A protein surface that mixes exposed hydrocarbon with polar loops asks two things of a binder: close nonpolar cover for the first, and well-placed hydrogen bonds and charges for the second. The site considered here, on a DUF4240 domain-containing protein from Neisseriaceae, is such a surface. Its helices present leucine and aromatic rings, while its loops offer amides, backbone groups and an acidic side chain. The binder is a nanobody (VHH). All structures and binding outcomes here are computed, not measured.

Target sequence: MINLFNSKEEFFSFFLNEEWSISKKFLDDKSWNAIPVPNTLTLIESEWLSNSIHSLGFDHYIEFTFEYEGDIYQRKIANNQENIFYSDFNNLQSYIIITNENLDFIYFRNQNNLYHLFCGKYDFIYNCVKCSNRMAKEIFFSYGVYDYNEQNDEHYYLKKIWEYYKS

Starting nanobody: QVQLQESGGGLVQPGGSLRLSCAASGSGFSRYTFGWYRQPPGKQREWVATIEPGGNTLYADSVKGRFAISRDNAKNTVYLQMNDLKPEDTAVYYCNAVLGRDLSWGQGTQVTVSS

Predicted complex (target, then binder):
Amino acid sequence: MINLFNSKEEFFSFFLNEEWSISKKFLDDKSWNAIPVPNTLTLIESEWLSNSIHSLGFDHYIEFTFEYEGDIYQRKIANNQENIFYSDFNNLQSYIIITNENLDFIYFRNQNNLYHLFCGKYDFIYNCVKCSNRMAKEIFFSYGVYDYNEQNDEHYYLKKIWEYYKS
Amino acid sequence: QVQLQESGGGLVQPGGSLRLSCAASGSGFSRYTFGWYRQPPGKQREWVATIEPGGNTLYADSVKGRFAISRDNAKNTVYLQMNDLKPEDTAVYYCNAVLGRDLSWGQGTQVTVSS
Repeated sequence: MINLFNSKEEFFSFFLNEEWSISKKFLDDKSWNAIPVPNTLTLIESEWLSNSIHSLGFDHYIEFTFEYEGDIYQRKIANNQENIFYSDFNNLQSYIIITNENLDFIYFRNQNNLYHLFCGKYDFIYNCVKCSNRMAKEIFFSYGVYDYNEQNDEHYYLKKIWEYYKS
Repeated sequence: QVQLQESGGGLVQPGGSLRLSCAASGSGFSRYTFGWYRQPPGKQREWVATIEPGGNTLYADSVKGRFAISRDNAKNTVYLQMNDLKPEDTAVYYCNAVLGRDLSWGQGTQVTVSS
């Protein structure tokens, strides 16, 4: 997967916008949606993600980890709940992208652990989140590390993230 | 941000038990996800168990059925009950706490399983 890119900069521009989140251009080119979720991956989400990957016909996934403008590390990992959870929690100060060889979906978590994204077609997202867009919004703004005070920089940042993907 | 201090390590015979404690100071204990990790001699640190704010848990296959993670929000303490200990469980055990960008590690406590 990583050898399909001539440089790390090409990799970053393929997936990411200027704010180092999954770009709307990438999503629109695939006719995908994305749904933001607060904090790190939860235990139940790791089970749902693992099941969704199996439903796509994969018994492995591809893990990309990198720091801001840093080198990109790629691993191919057997798909189960524990491995997916550990991929997220072994890399808590790195960006992480989980996908497969076909780029059928993206799981993304930002470097500061403030939010994660499930990106893909409708069925994939529903299998990973299992709630309505209204409920997902309530969760996103109710369970973060962010302060509900709109003057807090983290709250403003997370508001921009939600609006970017679900406006 | 929380600060973490592990205790309860020691020398134990195979088949024995130990309970590790991870005492947290600071605010917001009930909102953190806590984990136990271990670093065996000459090996990289590996994940052992995690407990979420709501009490849901997950374990590495190597300890499933023998170890139990728990939390006491009133005492700001996370525990790792380790039963049926094996020489392979010998390691320095670390706890961590994560809530968004607030990530903290303890200094570790040594567990040695030997006859």

Residues are numbered sequentially along each chain, not by an antibody convention. In the starting model, the nanobody's framework residue Trp47 and CDR2 residues Thr50 and Leu58 gather around target Phe85, while Glu52 hydrogen-bonds to the backbone of target Leu43. Thr33 of CDR1 and Val98 of CDR3 cover target Phe89. Further along CDR3, Arg101 forms a salt bridge with target Glu154, and Leu103 rests against target Leu92 and Gln93. Each trial makes one or more swaps in the baseline, the best design so far.

Trial 1 changes the binder by T50L+L58T+N96M. The predicted outcome for binding is a decline. Leu50 and the CDR3 residue Met96 both reach target Phe89, whose backbone gains a hydrogen bond from framework Tyr37. However, binder Val98 loses that ring, and Thr58 gives up target Gln81 and Glu82. The cost cannot be assigned to any one swap.

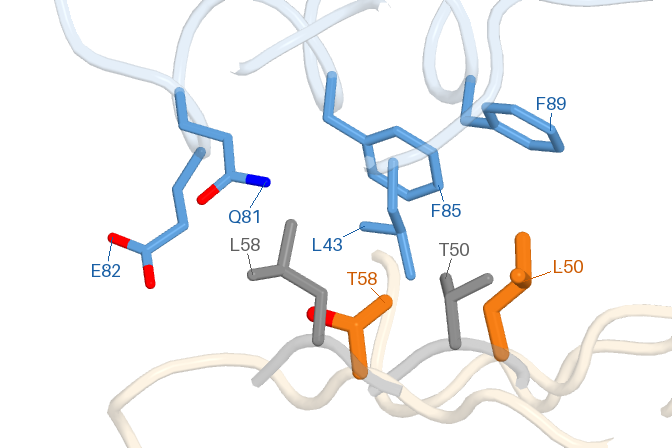
L58T and T50L beside target Leu43, Gln81, Glu82, Phe85 and Phe89, with old side chains gray, new ones orange and target residues blue. Here and below, any dashes link polar atoms that lie close in one sampled model; a bond that most other predictions lack is treated as absent in the text.

If T33I+T50M+L103Y is tested, as in trial 2, it is predicted to come out far behind the baseline. The nanobody can no longer be placed reliably on the target. Each swap enlarges a side chain already in contact, at target Phe89, Phe85 and Leu92 respectively, so crowding is a plausible cause.

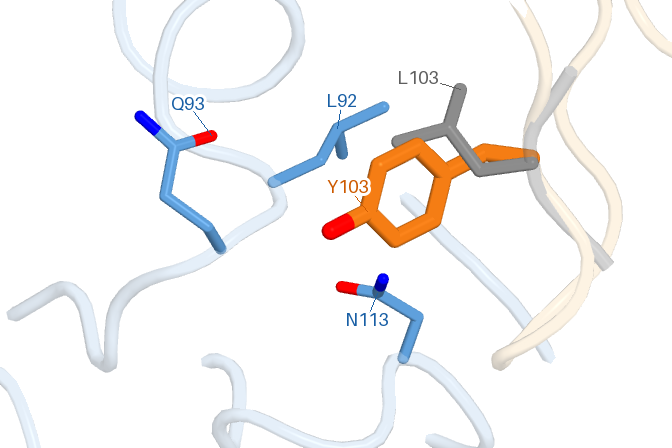
L103Y with target Leu92, Gln93 and Asn113.

In trial 3, there is reason to expect that L103H makes binding weaker. Leucine at this CDR3 position meets target Leu92 and Gln93, whereas histidine keeps only Leu92. In these surroundings, a flat, polar ring seems a poor substitute for a branched hydrocarbon.

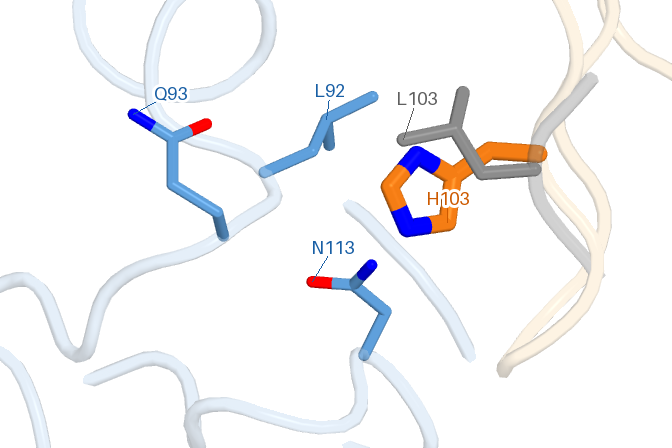
L103H with target Leu92, Gln93 and Asn113.

Trial 4 makes the swap L58F, and the predicted outcome is a steep decline. Binder Leu58 sits among the target's helical residues Leu43, Gln81, Glu82 and Phe85. With phenylalanine there, no dependable arrangement of the complex emerges. Both side chains are nonpolar, which points to size or shape as the difficulty.

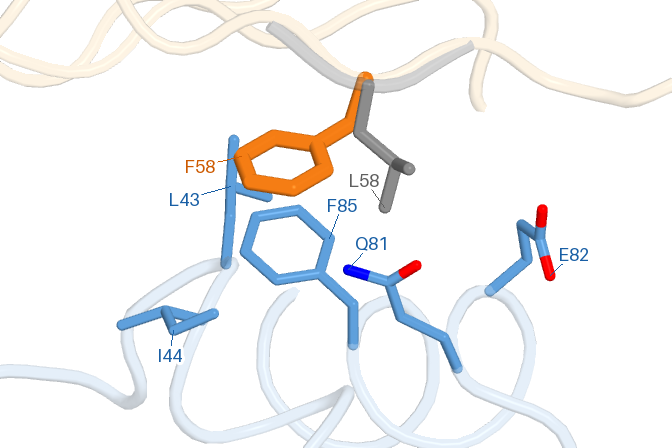
L58F laid onto the earlier design's pose, near target Leu43, Ile44, Gln81, Glu82 and Phe85.

Tested in trial 5, L58V is expected to come out ahead of the baseline. The shorter valine keeps target Leu43 and Phe85 but releases Gln81 and Glu82. In the framework, Tyr37 gains a hydrogen bond to the backbone of target Phe89, and the Trp47 backbone gains one to target Asn90. Meanwhile binder Val98 and Arg101 stop pressing on target Phe89 and Asn112, respectively. The benefit may therefore come from a resettling of the whole nanobody. Val58 is carried forward.

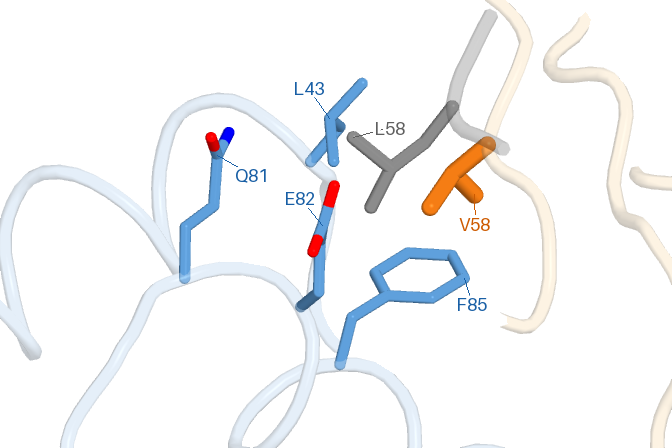
L58V with target Leu43, Gln81, Glu82 and Phe85.

In trial 6, N56Y+G100D+L103M can be expected to make binding much weaker. In the baseline, Asn56 of CDR2 only grazes target Leu43, the Gly100 backbone in CDR3 hydrogen-bonds to target Asn39, and Leu103 covers target Leu92 and Gln93. The variant yields no trustworthy complex. Losing glycine's flexibility could distort the loop, but that swap is not isolated.

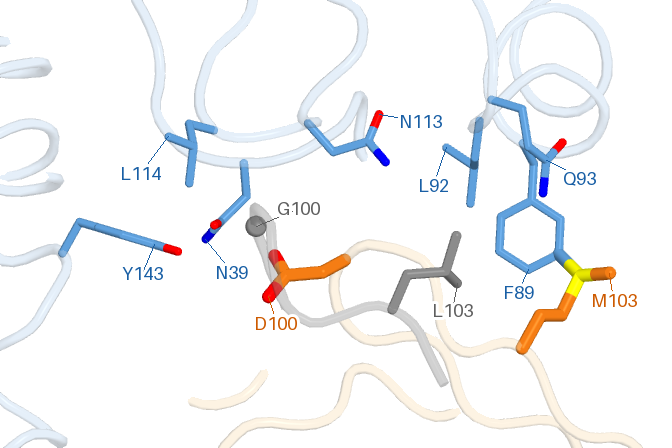
G100D and L103M amid target residues including Asn39, Leu92, Gln93 and Asn113.

Trial 7 applies L103H to the baseline carrying Val58. The computed result is a large decline. Where leucine lies against target Leu92 and Gln93, histidine leaves the placement of the entire binder uncertain. Shortening binder residue 58 has apparently done nothing to accommodate the polar ring.

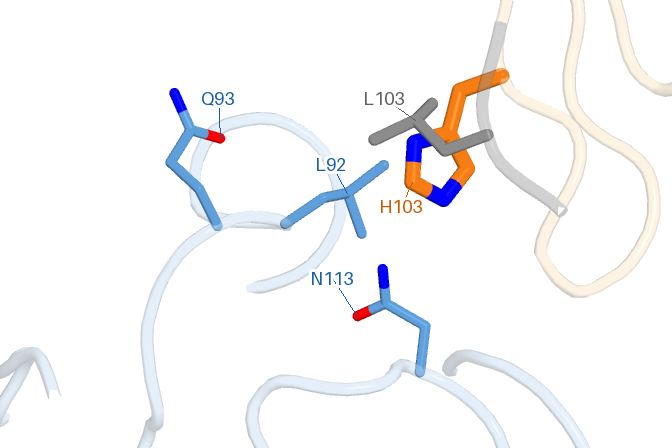
L103H beside target Leu92, Gln93 and Asn113.

If L99Y is tested, as in trial 8, the prediction puts it ahead of the baseline. Leu99 in CDR3 merely brushes target Asn39 and Tyr146. Tyrosine instead lies against target Tyr143 and hydrogen-bonds to the backbone of target Gly144, while Arg31 of CDR1 gains a salt bridge with target Asp147. A longer aromatic side chain with a polar tip seems well matched to a loop offering both a ring and accessible backbone. Tyr99 joins Val58 in the baseline.

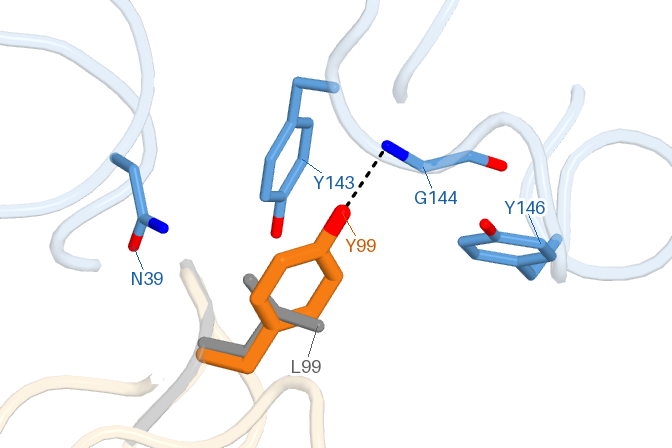
L99Y with target Asn39, Tyr143, Gly144 and Tyr146.

For trial 9, there is reason to expect that R31L+V58I+Y99L weakens binding greatly. The swaps remove the charge paired with target Asp147, add bulk beside target Leu43 and Phe85, and take away the ring that meets target Tyr143. No convincing binding geometry remains, and any of these changes could contribute.

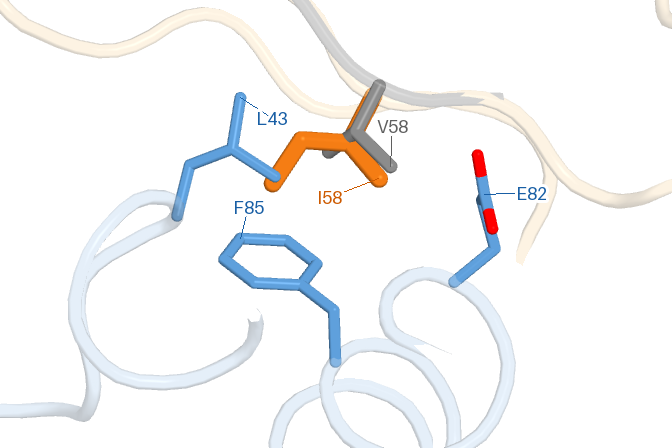
V58I laid onto the earlier design's pose, near target Leu43, Glu82 and Phe85.

The change in trial 10 is T50V, and predicted binding declines. Replacing a hydroxyl with a methyl extends this residue's contact from target Phe85 to Phe89 as well. Yet framework Trp47 loses its hold on target Phe85 and Asn90, and framework Asp61 comes close to the like-charged target Glu82. These costs may outweigh the local gain.

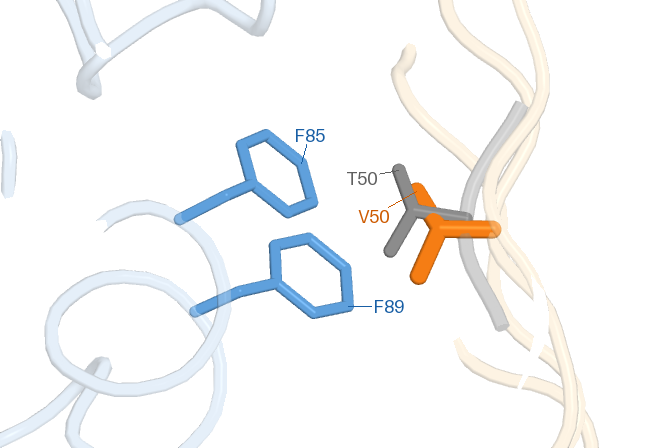
T50V with target Phe85 and Phe89.

When N56S is tested in trial 11, it is predicted to come out about level with the baseline. Asparagine and serine alike only skim target Leu43, so exchanging these small polar residues probably alters little at the interface. The baseline keeps Asn56.

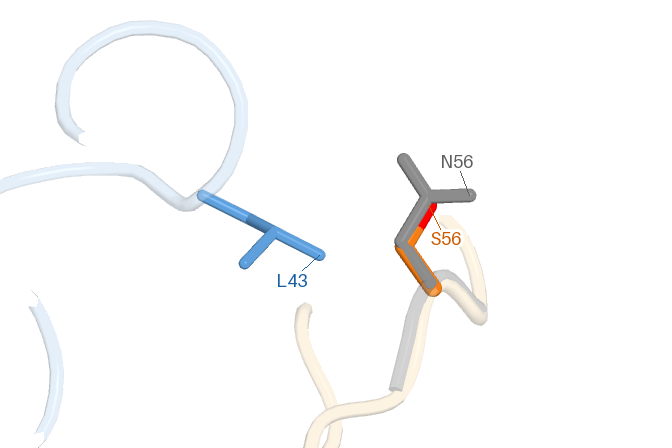
N56S beside target Leu43.

In trial 12, L103H on the baseline carrying Val58 and Tyr99 is expected to make binding much weaker. Histidine holds target Leu92 but loses Gln93. Further away, binder Arg31 loses its salt bridge with target Asp147, and binder Trp47 loses both target Phe85 and its hydrogen bond to target Asn90. New contacts with target Phe89 and Asn39 evidently do not compensate.

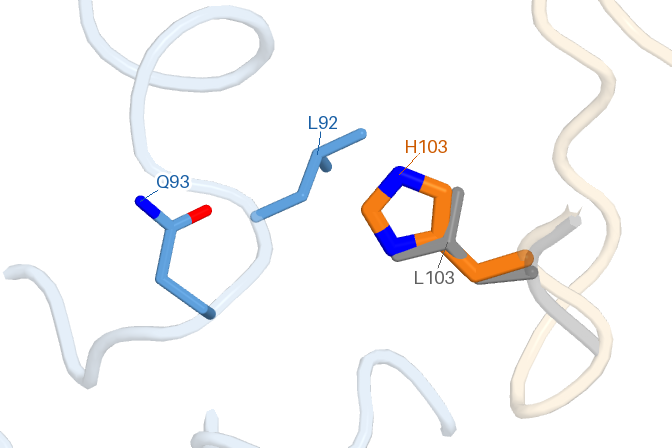
L103H with target Leu92 and Gln93.

Trial 13 changes the binder by E52V+Y59H+Y99M. The modelled outcome is a sharp decline, with no reliable placement on the target. Valine cannot reproduce the Glu52 side chain's hydrogen bond to the backbone of target Leu43, and methionine lacks the ring and hydroxyl used at target Tyr143 and Gly144. Tyr59 of CDR2 has only marginal contact with target Glu82. The share of each swap is unknown.

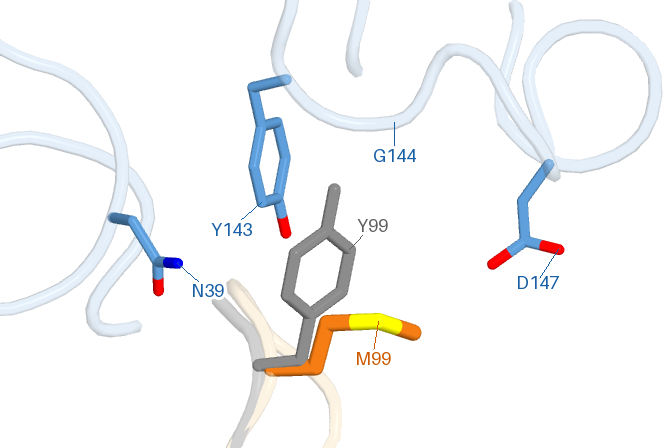
Y99M laid onto the earlier design's pose, near target Asn39, Tyr143, Gly144 and Asp147.

If T50V+V58L+L103H is tested, as in trial 14, it is predicted to come out ahead of the baseline. Binder Val50 now nestles among target Leu43, Phe85, Tyr86 and Phe89, where threonine meets only Phe85. Leu58 keeps target Leu43 and trades Phe85 for Glu82, while His103 retains only target Leu92. Framework Tyr37 lies against target Phe89 and moves its hydrogen bond to target Asn90, and framework Trp47 shifts from target Phe85 toward Glu82.

The single swaps would not suggest this result: T50V and L103H each lower predicted binding alone, and V58L reverses an earlier gain. Binder positions 50 and 58 may act together to seat valine in the nonpolar patch, but the contacts do not explain why histidine is now tolerated. All three swaps are carried forward.

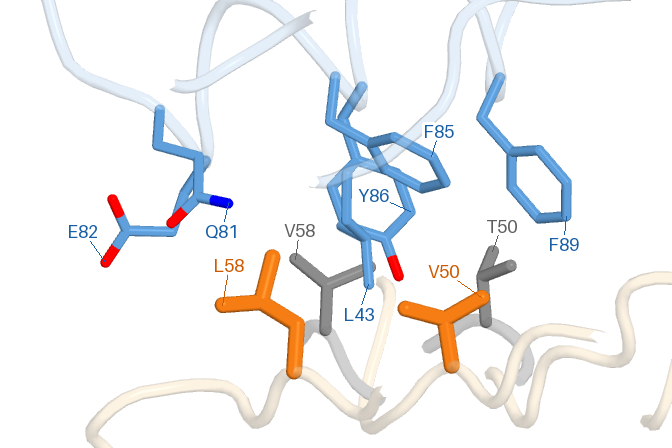
V58L and T50V with target Leu43, Gln81, Glu82, Phe85, Tyr86 and Phe89.

In trial 15, there is reason to expect that N56Y+Y99R+G100S makes binding far weaker. The baseline's Tyr99 lies against target Asn39 and Tyr143, and its Gly100 backbone hydrogen-bonds to that same asparagine. The variant has no well-defined bound arrangement. Disruption of this CDR3 segment is plausible, although the bulkier residue at binder position 56 may also matter.

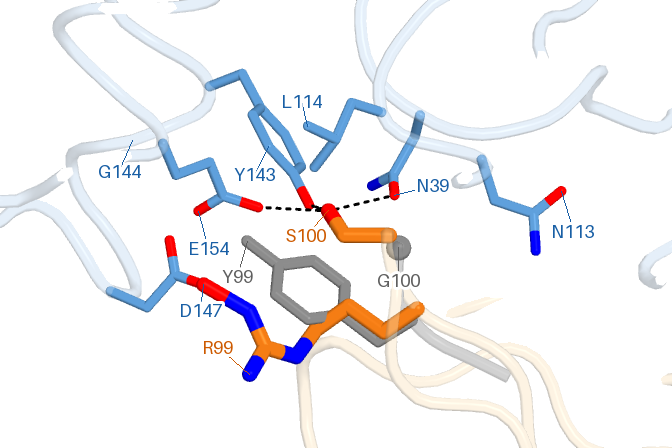
G100S and Y99R amid target residues including Asn39, Asn113, Tyr143 and Asp147.

Trial 16 makes the swap Y99D, and the predicted outcome is a large decline. Aspartate forms a hydrogen bond with target Asn39 but gives up tyrosine's packing against Asn39 and Tyr143. The new bond apparently cannot replace a broad aromatic surface, and a negative charge may be unwelcome near target Asp147.

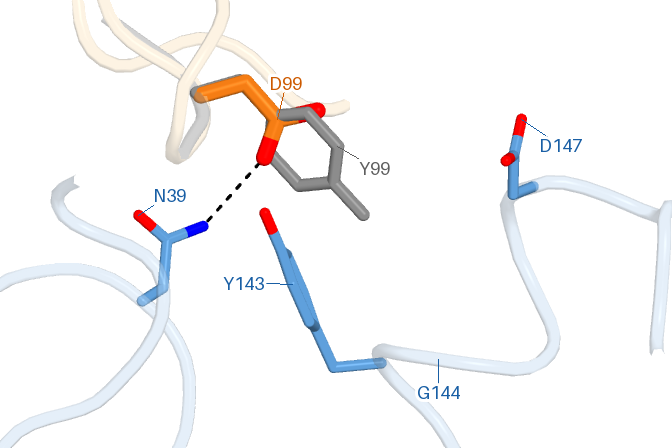
Y99D with target Asn39, Tyr143, Gly144 and Asp147.

Tested in trial 17, L58I is expected to fall far behind the baseline. Isoleucine keeps target Leu43 and Glu82 and adds Phe85 and Tyr86, but binder Val50 loses target Leu43. Moving the side chain's branch point may disturb the joint fit of the binder's residues 50 and 58, though the contacts hardly explain so large a drop.

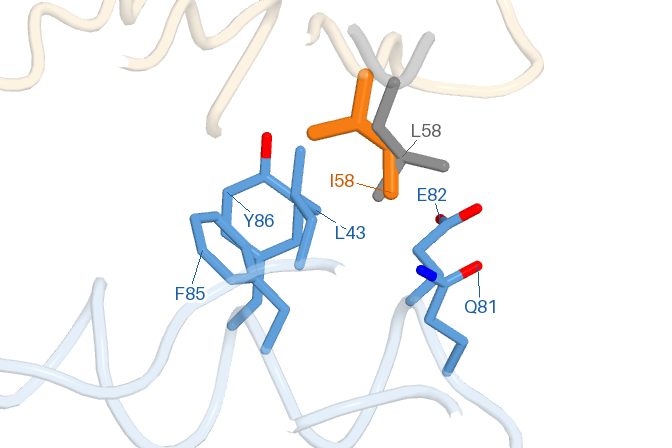
L58I with target Leu43, Gln81, Glu82, Phe85 and Tyr86.

In trial 18, L58Y can be expected to make binding much weaker. With tyrosine replacing the leucine beside target Leu43 and Glu82, the model finds no credible fit. As with phenylalanine, an aromatic ring seems too bulky for this space.

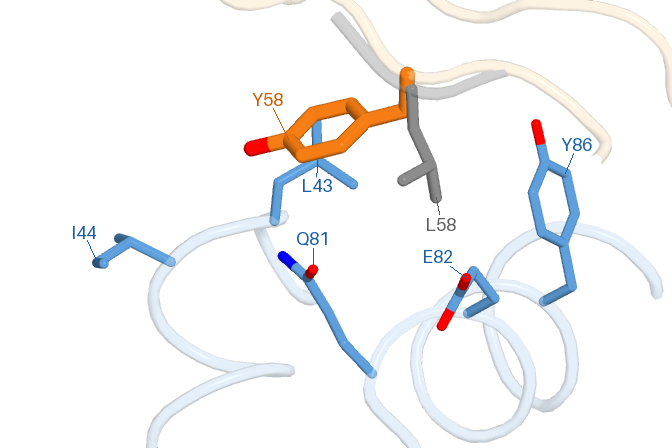
L58Y laid onto the earlier design's pose, near target Leu43, Ile44, Gln81, Glu82 and Tyr86.

The best design overall comes from trial 14 and differs from the start by T50V+L99Y+L103H. Its interface is modelled with confidence, and its predicted binding is far better than that of the starting nanobody.

Final nanobody: QVQLQESGGGLVQPGGSLRLSCAASGSGFSRYTFGWYRQPPGKQREWVAVIEPGGNTLYADSVKGRFAISRDNAKNTVYLQMNDLKPEDTAVYYCNAVYGRDHSWGQGTQVTVSS

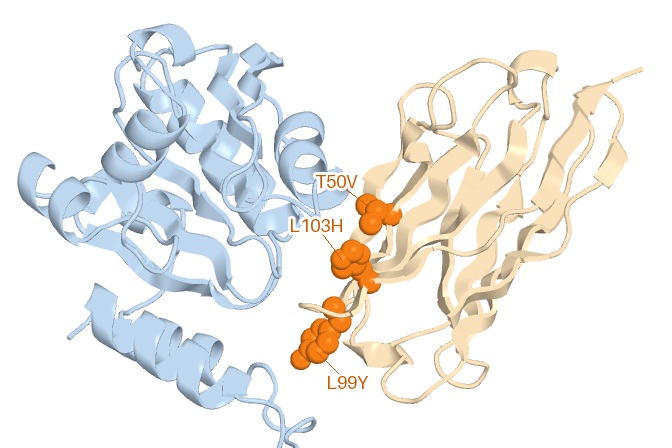
The whole final complex, with the target pale blue, the binder pale orange and side chains that differ from the start as orange spheres.

Against this target, the predictions favor compact aliphatic side chains over the helical patch of Leu43, Phe85, Tyr86 and Phe89. The binder supplies them as Val50 and Leu58, supported by Thr33, Tyr37, Trp47, Glu52 and Val98. The choice depends on context: valine is preferred at position 58 in the starting nanobody, whereas the best design pairs leucine there with Val50 and His103.

At the target's loops, the predictions favor tyrosine at binder position 99, against target Tyr143 and Asn39. The best design also retains Gly100 for its backbone hydrogen bond, and Arg31 and Arg101 opposite target Asp147 and Glu154, though none of these is tested alone. The choices to avoid in the binder are aromatic rings or isoleucine at 58, aspartate at 99, and Val50 or His103 introduced singly. Extra contacts at one residue are a poor guide here, and the predictions favor side chains that fit the target as a group.